A minibinder against a Leucobacter luti monooxygenase

A tryptophan, with its broad indole ring, sits on a strand near the C-terminus of the target, an antibiotic biosynthesis monooxygenase from Leucobacter luti. It is the bulkiest residue of the site considered here.

The target sequence, possibly one domain of the protein: MQRARIRFVERISKEMSGAGIPELREQIEAQCPPGFMAVSAPYRKSPGENEDAMQVTATYERRDSMREIEGETREELDAQVPEGWQVLGIWRD

The starting binder, 90 residues long: QNYKYKDIRAEKVVVKGNKVTIYLRYRIEGSKKPYNATIYYNKDTLNPLVESEKPPMPYDDNVLYPVFGDEEELLIKFIHTGEELKIKLN

Modelled complex:
Amino acid sequence: MQRARIRFVERISKEMSGAGIPELREQIEAQCPPGFMAVSAPYRKSPGENEDAMQVTATYERRDSMREIEGETREELDAQVPEGWQVLGIWRD
Amino acid sequence: QNYKYKDIRAEKVVVKGNKVTIYLRYRIEGSKKPYNATIYYNKDTLNPLVESEKPPMPYDDNVLYPVFGDEEELLIKFIHTGEELKIKLN
């Protein structure tokens, strides 16, 4: 018997600018909506601005909707995943 | 089941295009043997898929912080310990 964690996919993106990576990391955490966590934050330099200025597009995903499911095979687990949900982890009970 | 995880480390990282496979090893307080997990990360989906031995690895956070130039890194946060693991993808 295999078990899996599944989670509803809900994503929000926020664009931020700052003087450097430490400042951007603080902004990423401060702007995280309730029930969400940051899952991607690629940094880039701001075009046509000071060479130290940076931008990030932070992606947040909902983290308060996790469920567990079980099945005998991976295919049985995958068939149970509702539309809009994703598989996070799989293990044997 | 309330496990205390420790000594989590990446044993091997394989990168093939957008697919990253991370072989992890971890231990549990009270157990003398190591346990294994594999993270299958696809850069397009942003979230890893974790397959683990029992007990399951408590992995729920993943933040990617690309650096300027040719480097990318994956940041993995572990819920139960608060520790971070940084994995260079190039």

Structures and outcomes alike were computed, so every verdict comes from a model and none from an assay. Each design was made from the baseline, the best design up to that point, and compared with it. The first baseline was the starting binder, which the model could not place on the target with confidence.

1. V63I and F68L together left predicted binding about the same. Both exchanged one hydrophobic side chain for another in the binder's fifth strand. The position on the target was uncertain before and after, so no contacts could be compared, and the edits were not kept.

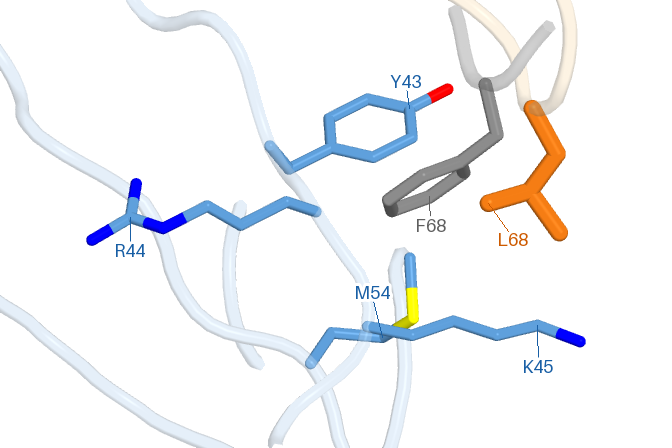
The F68L edit near target Tyr43, Arg44, Lys45 and Met54, with the old side chain gray, the new one orange and the target's residues blue. Only one of the repeated predictions is pictured each time, with dashes for its possible hydrogen bonds; only those that persist from model to model count as bonds in the text.

2. L49T with S52V made a poorer predicted binder. In the fourth strand, a leucine became smaller and more polar while a serine lost its hydroxyl. With neither version reliably docked, contacts could not explain the decline, and the baseline stood.

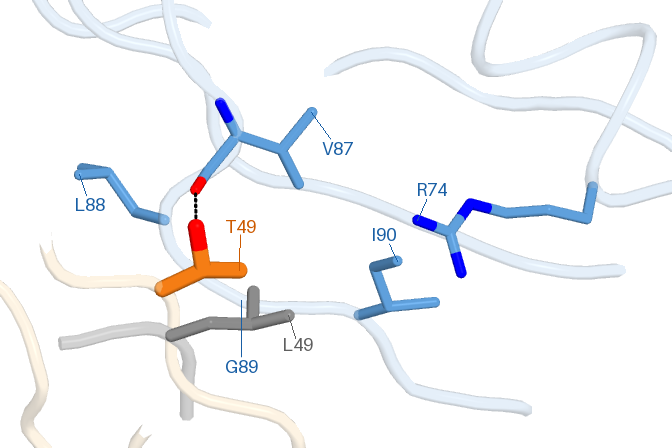
The L49T edit beside target Arg74 and Val87 to Ile90.

3. D61Y was predicted to boost binding. Where the aspartate version had no dependable placement, the binder's new Tyr61, in the fifth strand, lay against target Leu88 and hydrogen-bonded to its backbone. A neutral ring with a hydroxyl can cover a hydrocarbon surface and meet a polar group at once, which may have helped the binder settle. This design became the baseline.

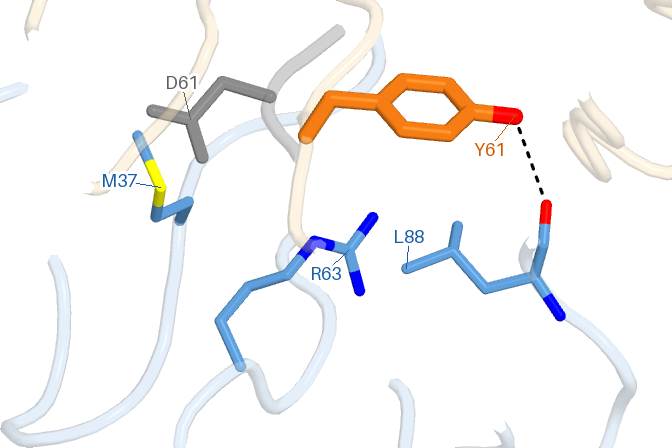
The D61Y edit with target Met37, Arg63 and Leu88.

4. Y65H was predicted to be tolerated, with no real gain. The binder's Tyr65, further along the fifth strand, had made main-chain hydrogen bonds to target Val39 and Ala41, and histidine retained the link to Val39. Such bonding needs no particular ring, which probably explains the indifference. Tyrosine stayed.

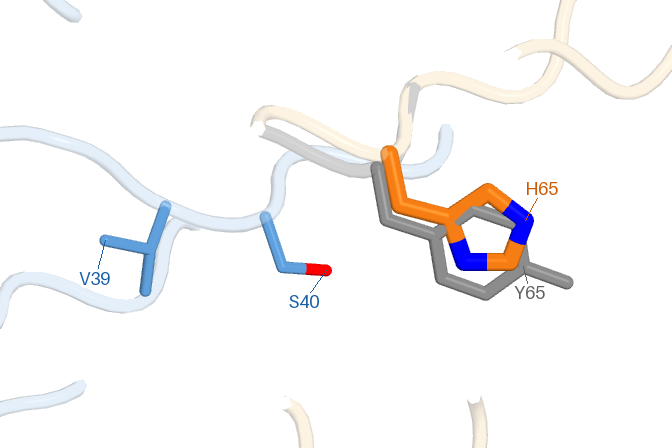
The Y65H edit next to target Val39 and Ser40.

5. E53D left the binder far less likely to bind, by the model. Glu53, in a binder loop, had no persistent contact with the target, yet shortening it by a methylene group left the whole complex uncertain. The contacts offered no explanation, and the edit was dropped.

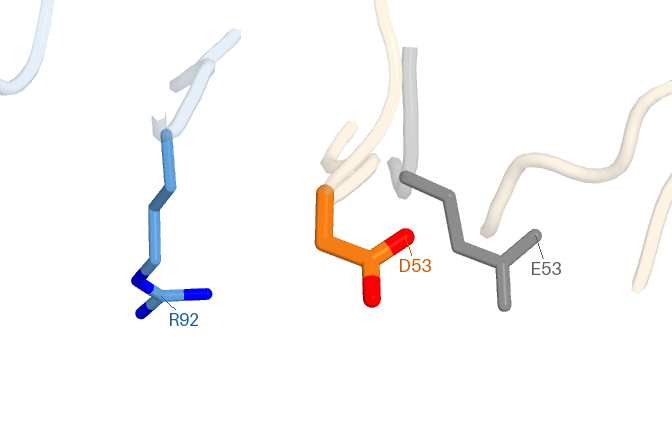
The E53D edit near target Arg92.

6. Y41K underperformed in silico and was discarded. Tyr41, in the binder's third strand, had only grazed target Val39, and with lysine the model no longer settled on a placement. So light a contact hardly accounted for this, although the ring may have supported the binder's own fold.

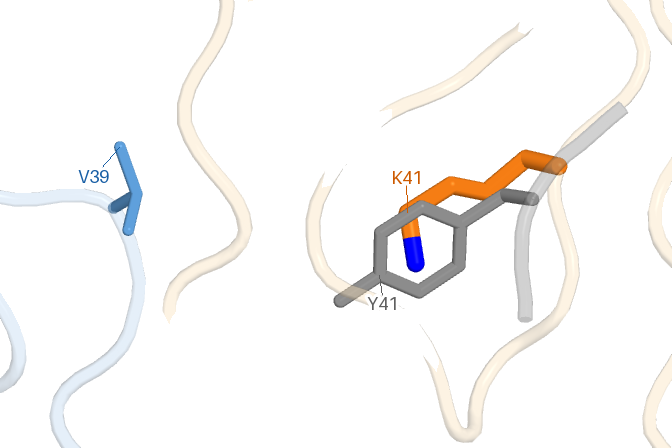
The Y41K edit beside target Val39.

7. Y61R was predicted to be severely damaging. The binder's tyrosine had supplied both packing and a backbone hydrogen bond at target Leu88, whereas the arginine version could not be docked reliably. Charges of both signs had now fared worse than tyrosine here, suggesting that a neutral residue suited the position. The baseline was unchanged.

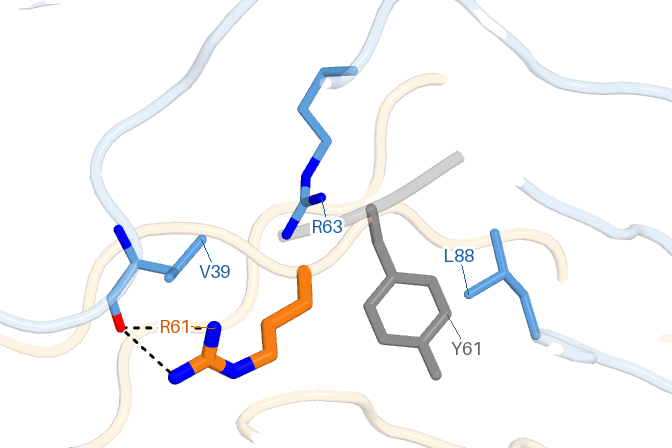
The Y61R edit among target Val39, Arg63 and Leu88.

8. Y59I with Y61M was predicted to diminish binding. The binder's loop residue Tyr59 had rested on target Arg5, and Tyr61 on Leu88. Their replacements were hydrophobic but lacked rings and hydroxyls, and the placement became uncertain. Either loss could have been responsible, and neither edit was retained.

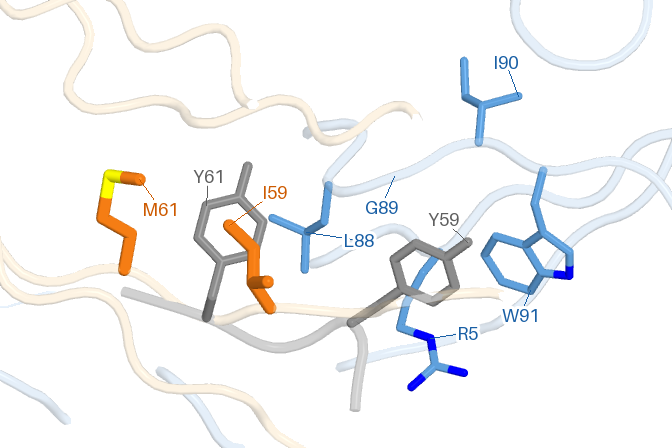
The Y59I and Y61M edits with target Arg5 and Leu88 to Trp91.

9. P55G with V67T gave a better predicted binder. In the binder's loop, Pro55 had made no lasting contact, but Gly55 formed a main-chain hydrogen bond with target Arg92, perhaps helped by its flexibility and free amide hydrogen. In the fifth strand, Val67 had touched target Pro42 and bonded to the Tyr43 backbone, while Thr67 merely brushed Ile21 and Tyr43. Elsewhere, binder Glu51 gained a salt bridge to Arg74 and packing on Ile90, and binder Leu46 left Ser40. The credit could not be divided, and both edits entered the baseline.

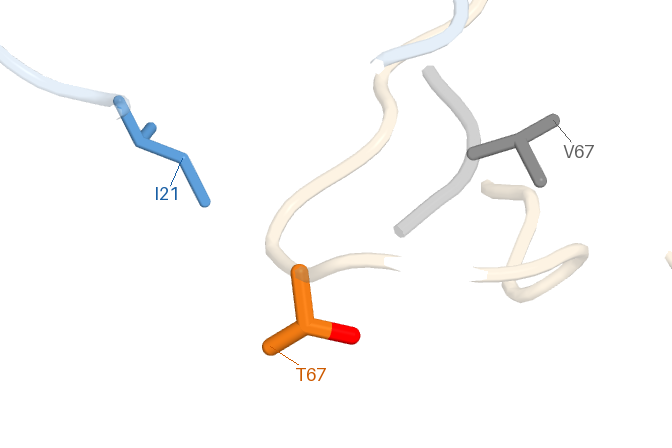
The V67T edit near target Ile21, with the old binder laid onto the new pose.

10. After T67A and F68Q, the design was less likely to bind, by the model. The binder's Ala67 sat against target Ile21, which threonine had scarcely reached, but Gln68 gave up the phenylalanine's contact with target Met54 and found no steady substitute. Aromatic rings pair well with methionine, so that loss was a plausible cause, though it was not isolated. Both edits were set aside.

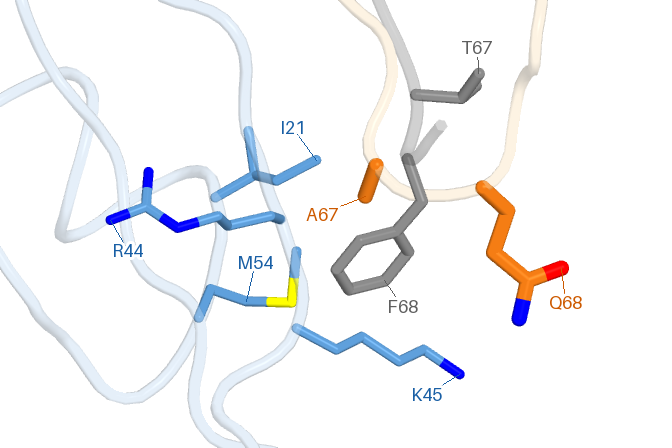
The T67A and F68Q edits with target Ile21, Arg44, Lys45 and Met54.

11. S52P made a much poorer predicted binder and was rejected. Ser52, in the binder's fourth strand, had been hydrogen-bonded to target Ile90, backbone to backbone. Proline, which has no amide hydrogen to donate, lost that link and leaned on Trp91 instead. Binder Tyr59 gained contact with Arg5, but Glu51 parted from Ile90, Gly55 from Arg92 and Asp60 from Met37. The spread of losses suggested that the pairing of strands had been disrupted.

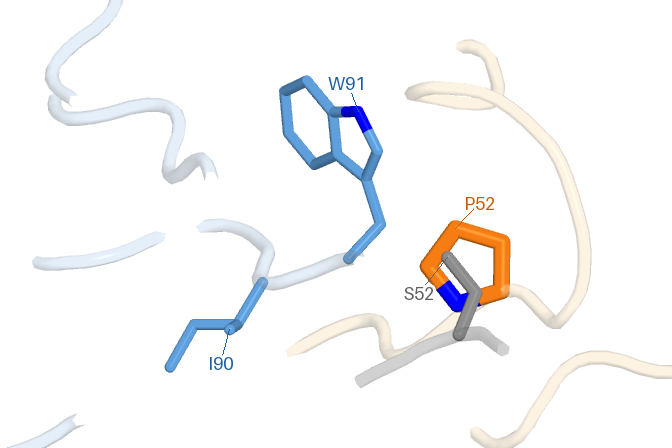
The S52P edit against target Ile90 and Trp91.

12. E53R outperformed the baseline in silico and replaced it. Old and new side chains alike only skimmed target Arg92, so direct contact did not explain the gain. The differences lay elsewhere: binder Met57 settled on Gly89 and Ile90 and Leu46 returned to Ser40, while Glu51 left Ile90, Pro56 left Trp91 and Asp60 left Met37. Given the earlier result with aspartate, position 53 may have acted through the shape of its loop.

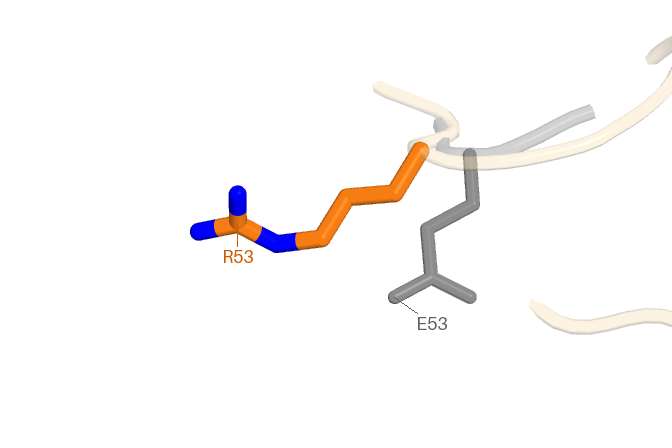
The E53R edit, with no target residue close enough to be drawn.

13. Y61V with P66E was predicted to be advantageous. The binder's Val61 gave up the tyrosine's hydrogen bond to the Leu88 backbone and lay just within reach of target Arg63. Pro66 had only glanced off target Ala41 and Tyr43, whereas Glu66 formed a salt bridge with Arg25 and both packed against and hydrogen-bonded to Tyr43. Binder Asp60 also paired with Arg5 and Lys77 reached Met37, while Leu46 lost Arg11. The glutamate looked the likelier contributor, but it was never tested alone. Both edits were carried forward, so Tyr61 was dispensable in this setting.

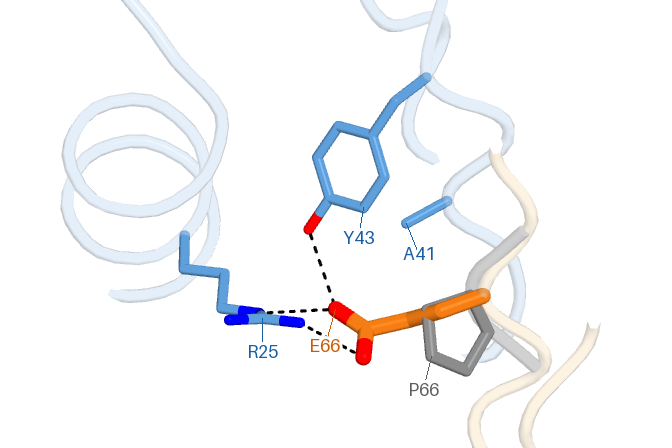
The P66E edit with target Arg25, Ala41 and Tyr43.

14. T45I with L49E underperformed in silico. The binder's loop position 45 kept its backbone hydrogen bond to target Arg11. Leu49 had covered the target strand from Val87 to Ile90, but glutamate held on to Val87 alone and formed a salt bridge with Arg74. The charge pair apparently did not repay the lost hydrophobic cover, although T45I may have contributed. The baseline stood.

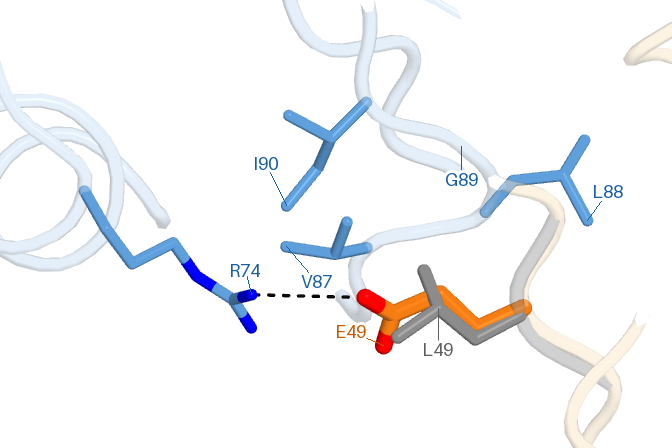
The L49E edit beside target Arg74 and Val87 to Ile90.

15. Y65W with I79S was predicted to be damaging, and neither edit was kept. The binder's Trp65 preserved the main-chain bonds to target Val39 and Ala41. Ile79, in a binder loop, had nestled against Met37 and Arg63, while the small, polar serine made no regular contact. Binder Asn47 gained Gln86 and Asp60 lost Met66. With the backbone bonding intact, the missing isoleucine was the more probable cause.

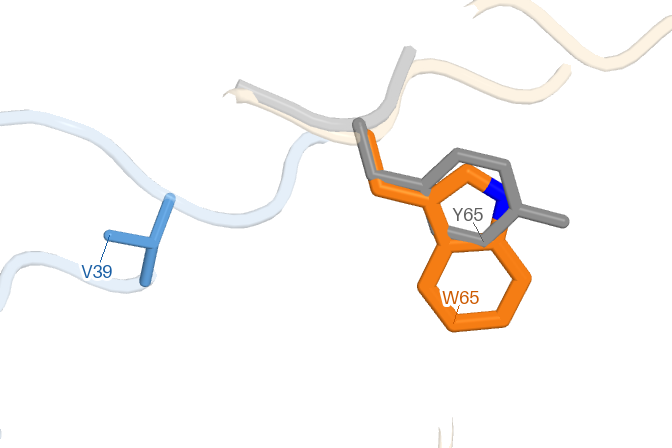
The Y65W edit next to target Val39.

16. L49T with N62D was predicted to diminish binding sharply. The binder's Thr49 hydrogen-bonded to the Val87 backbone and still touched Val87 and Leu88, but no longer reached Gly89 or Ile90. In the fifth strand, Asn62 had hydrogen-bonded to target Arg63 and the Ala38 backbone. Aspartate stayed against Met37 and made a salt bridge with Arg63, but lost the Ala38 bond, plausibly because a carboxylate cannot act as a donor. Binder Leu46 and Asn47 gained contacts with Arg11 and Gln86, while Tyr59 lost Trp91, Asp60 lost Met66 and Lys77 lost Met37. Either edit could have done the harm, and both were dropped.

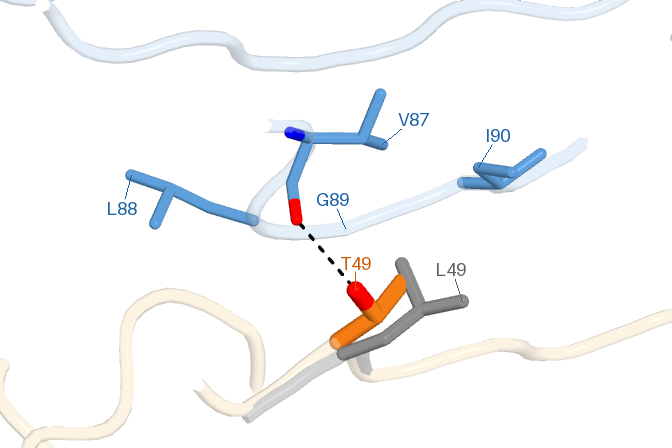
The L49T edit along target Val87 to Ile90.

17. L64W made no appreciable difference to predicted binding. Leu64, in the binder's fifth strand, already lay over target Ala38, Val39 and Ser40, and tryptophan extended that reach to Ile28, Glu29 and Ala41. There was evidently room for a larger hydrophobic group, but the added surface brought no clear benefit, and leucine remained.

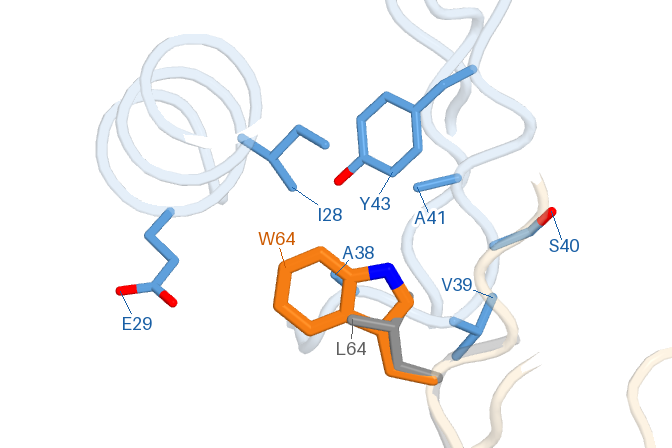
The L64W edit with target Ile28, Glu29, Ala38 to Ala41 and Tyr43.

18. With L64Q and I79A, the design was far less likely to bind, by the model. The binder shifted on the target: Gln64 lay against Val87, away from Ala38 to Ser40, and Ala79 failed to hold the isoleucine's contacts with Met37 and Arg63. Binder Asp60 lost both its Arg5 salt bridge and its contact with Met66. Removing hydrophobic support at both positions probably unseated the interface, though their shares could not be separated. The edits were not adopted.

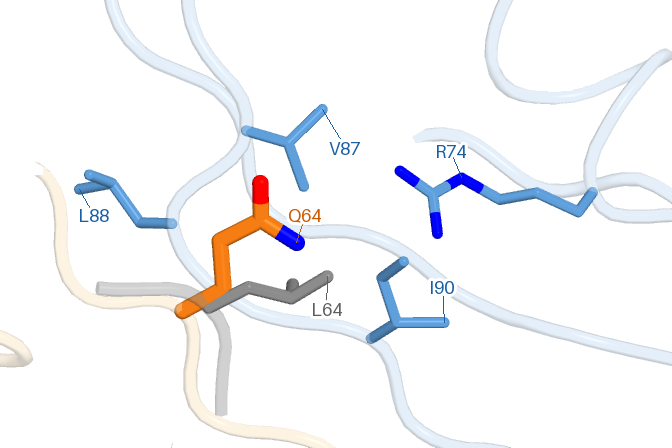
The L64Q edit near target Arg74, Val87, Leu88 and Ile90, with the old binder laid onto the new pose.

The best design overall was design 13, which differed from the start by E53R, P55G, D61V, P66E and V67T. It was a far better predicted binder than the starting sequence, and its interface was modelled with confidence.

Its sequence: QNYKYKDIRAEKVVVKGNKVTIYLRYRIEGSKKPYNATIYYNKDTLNPLVESRKGPMPYDVNVLYETFGDEEELLIKFIHTGEELKIKLN

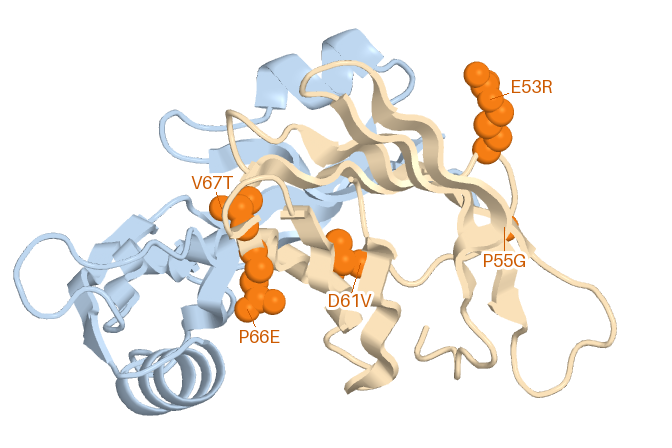
The final complex, with the target pale blue, the binder pale orange and the side chains that differ from the start as orange spheres.

The predictions favored a binder that paired its backbone with the target along both its fourth and fifth strands. Binder Val50 and Ser52 bonded to the target strand bearing Leu88 and Ile90, while Tyr65 and Thr67 bonded along Val39, Ala41 and Tyr43. Position 52 needed to stay free of proline, whereas position 65 accepted another ring.

Around this framework, the model favored hydrophobic side chains: binder Leu49 over Val87 to Ile90, Leu64 over Ala38 to Ser40, Phe68 against Ile21, Tyr43 to Lys45 and Met54, and Ile79 against Met37 and Arg63. Designs that made these smaller or polar fared worse, though always with a second edit present. Binder Met57 and Tyr59 covered the target's Trp91.

In the best design, acidic side chains met target arginines: Glu51 with Arg74, Asp60 with Arg5 and Glu66 with Arg25. Yet designs that traded Leu49's packing or Asn62's backbone bond for a salt bridge lost ground. The predictions also favored arginine at binder position 53, despite its scant contact, and argued against aspartate there, lysine at 41 and a charged residue at 61.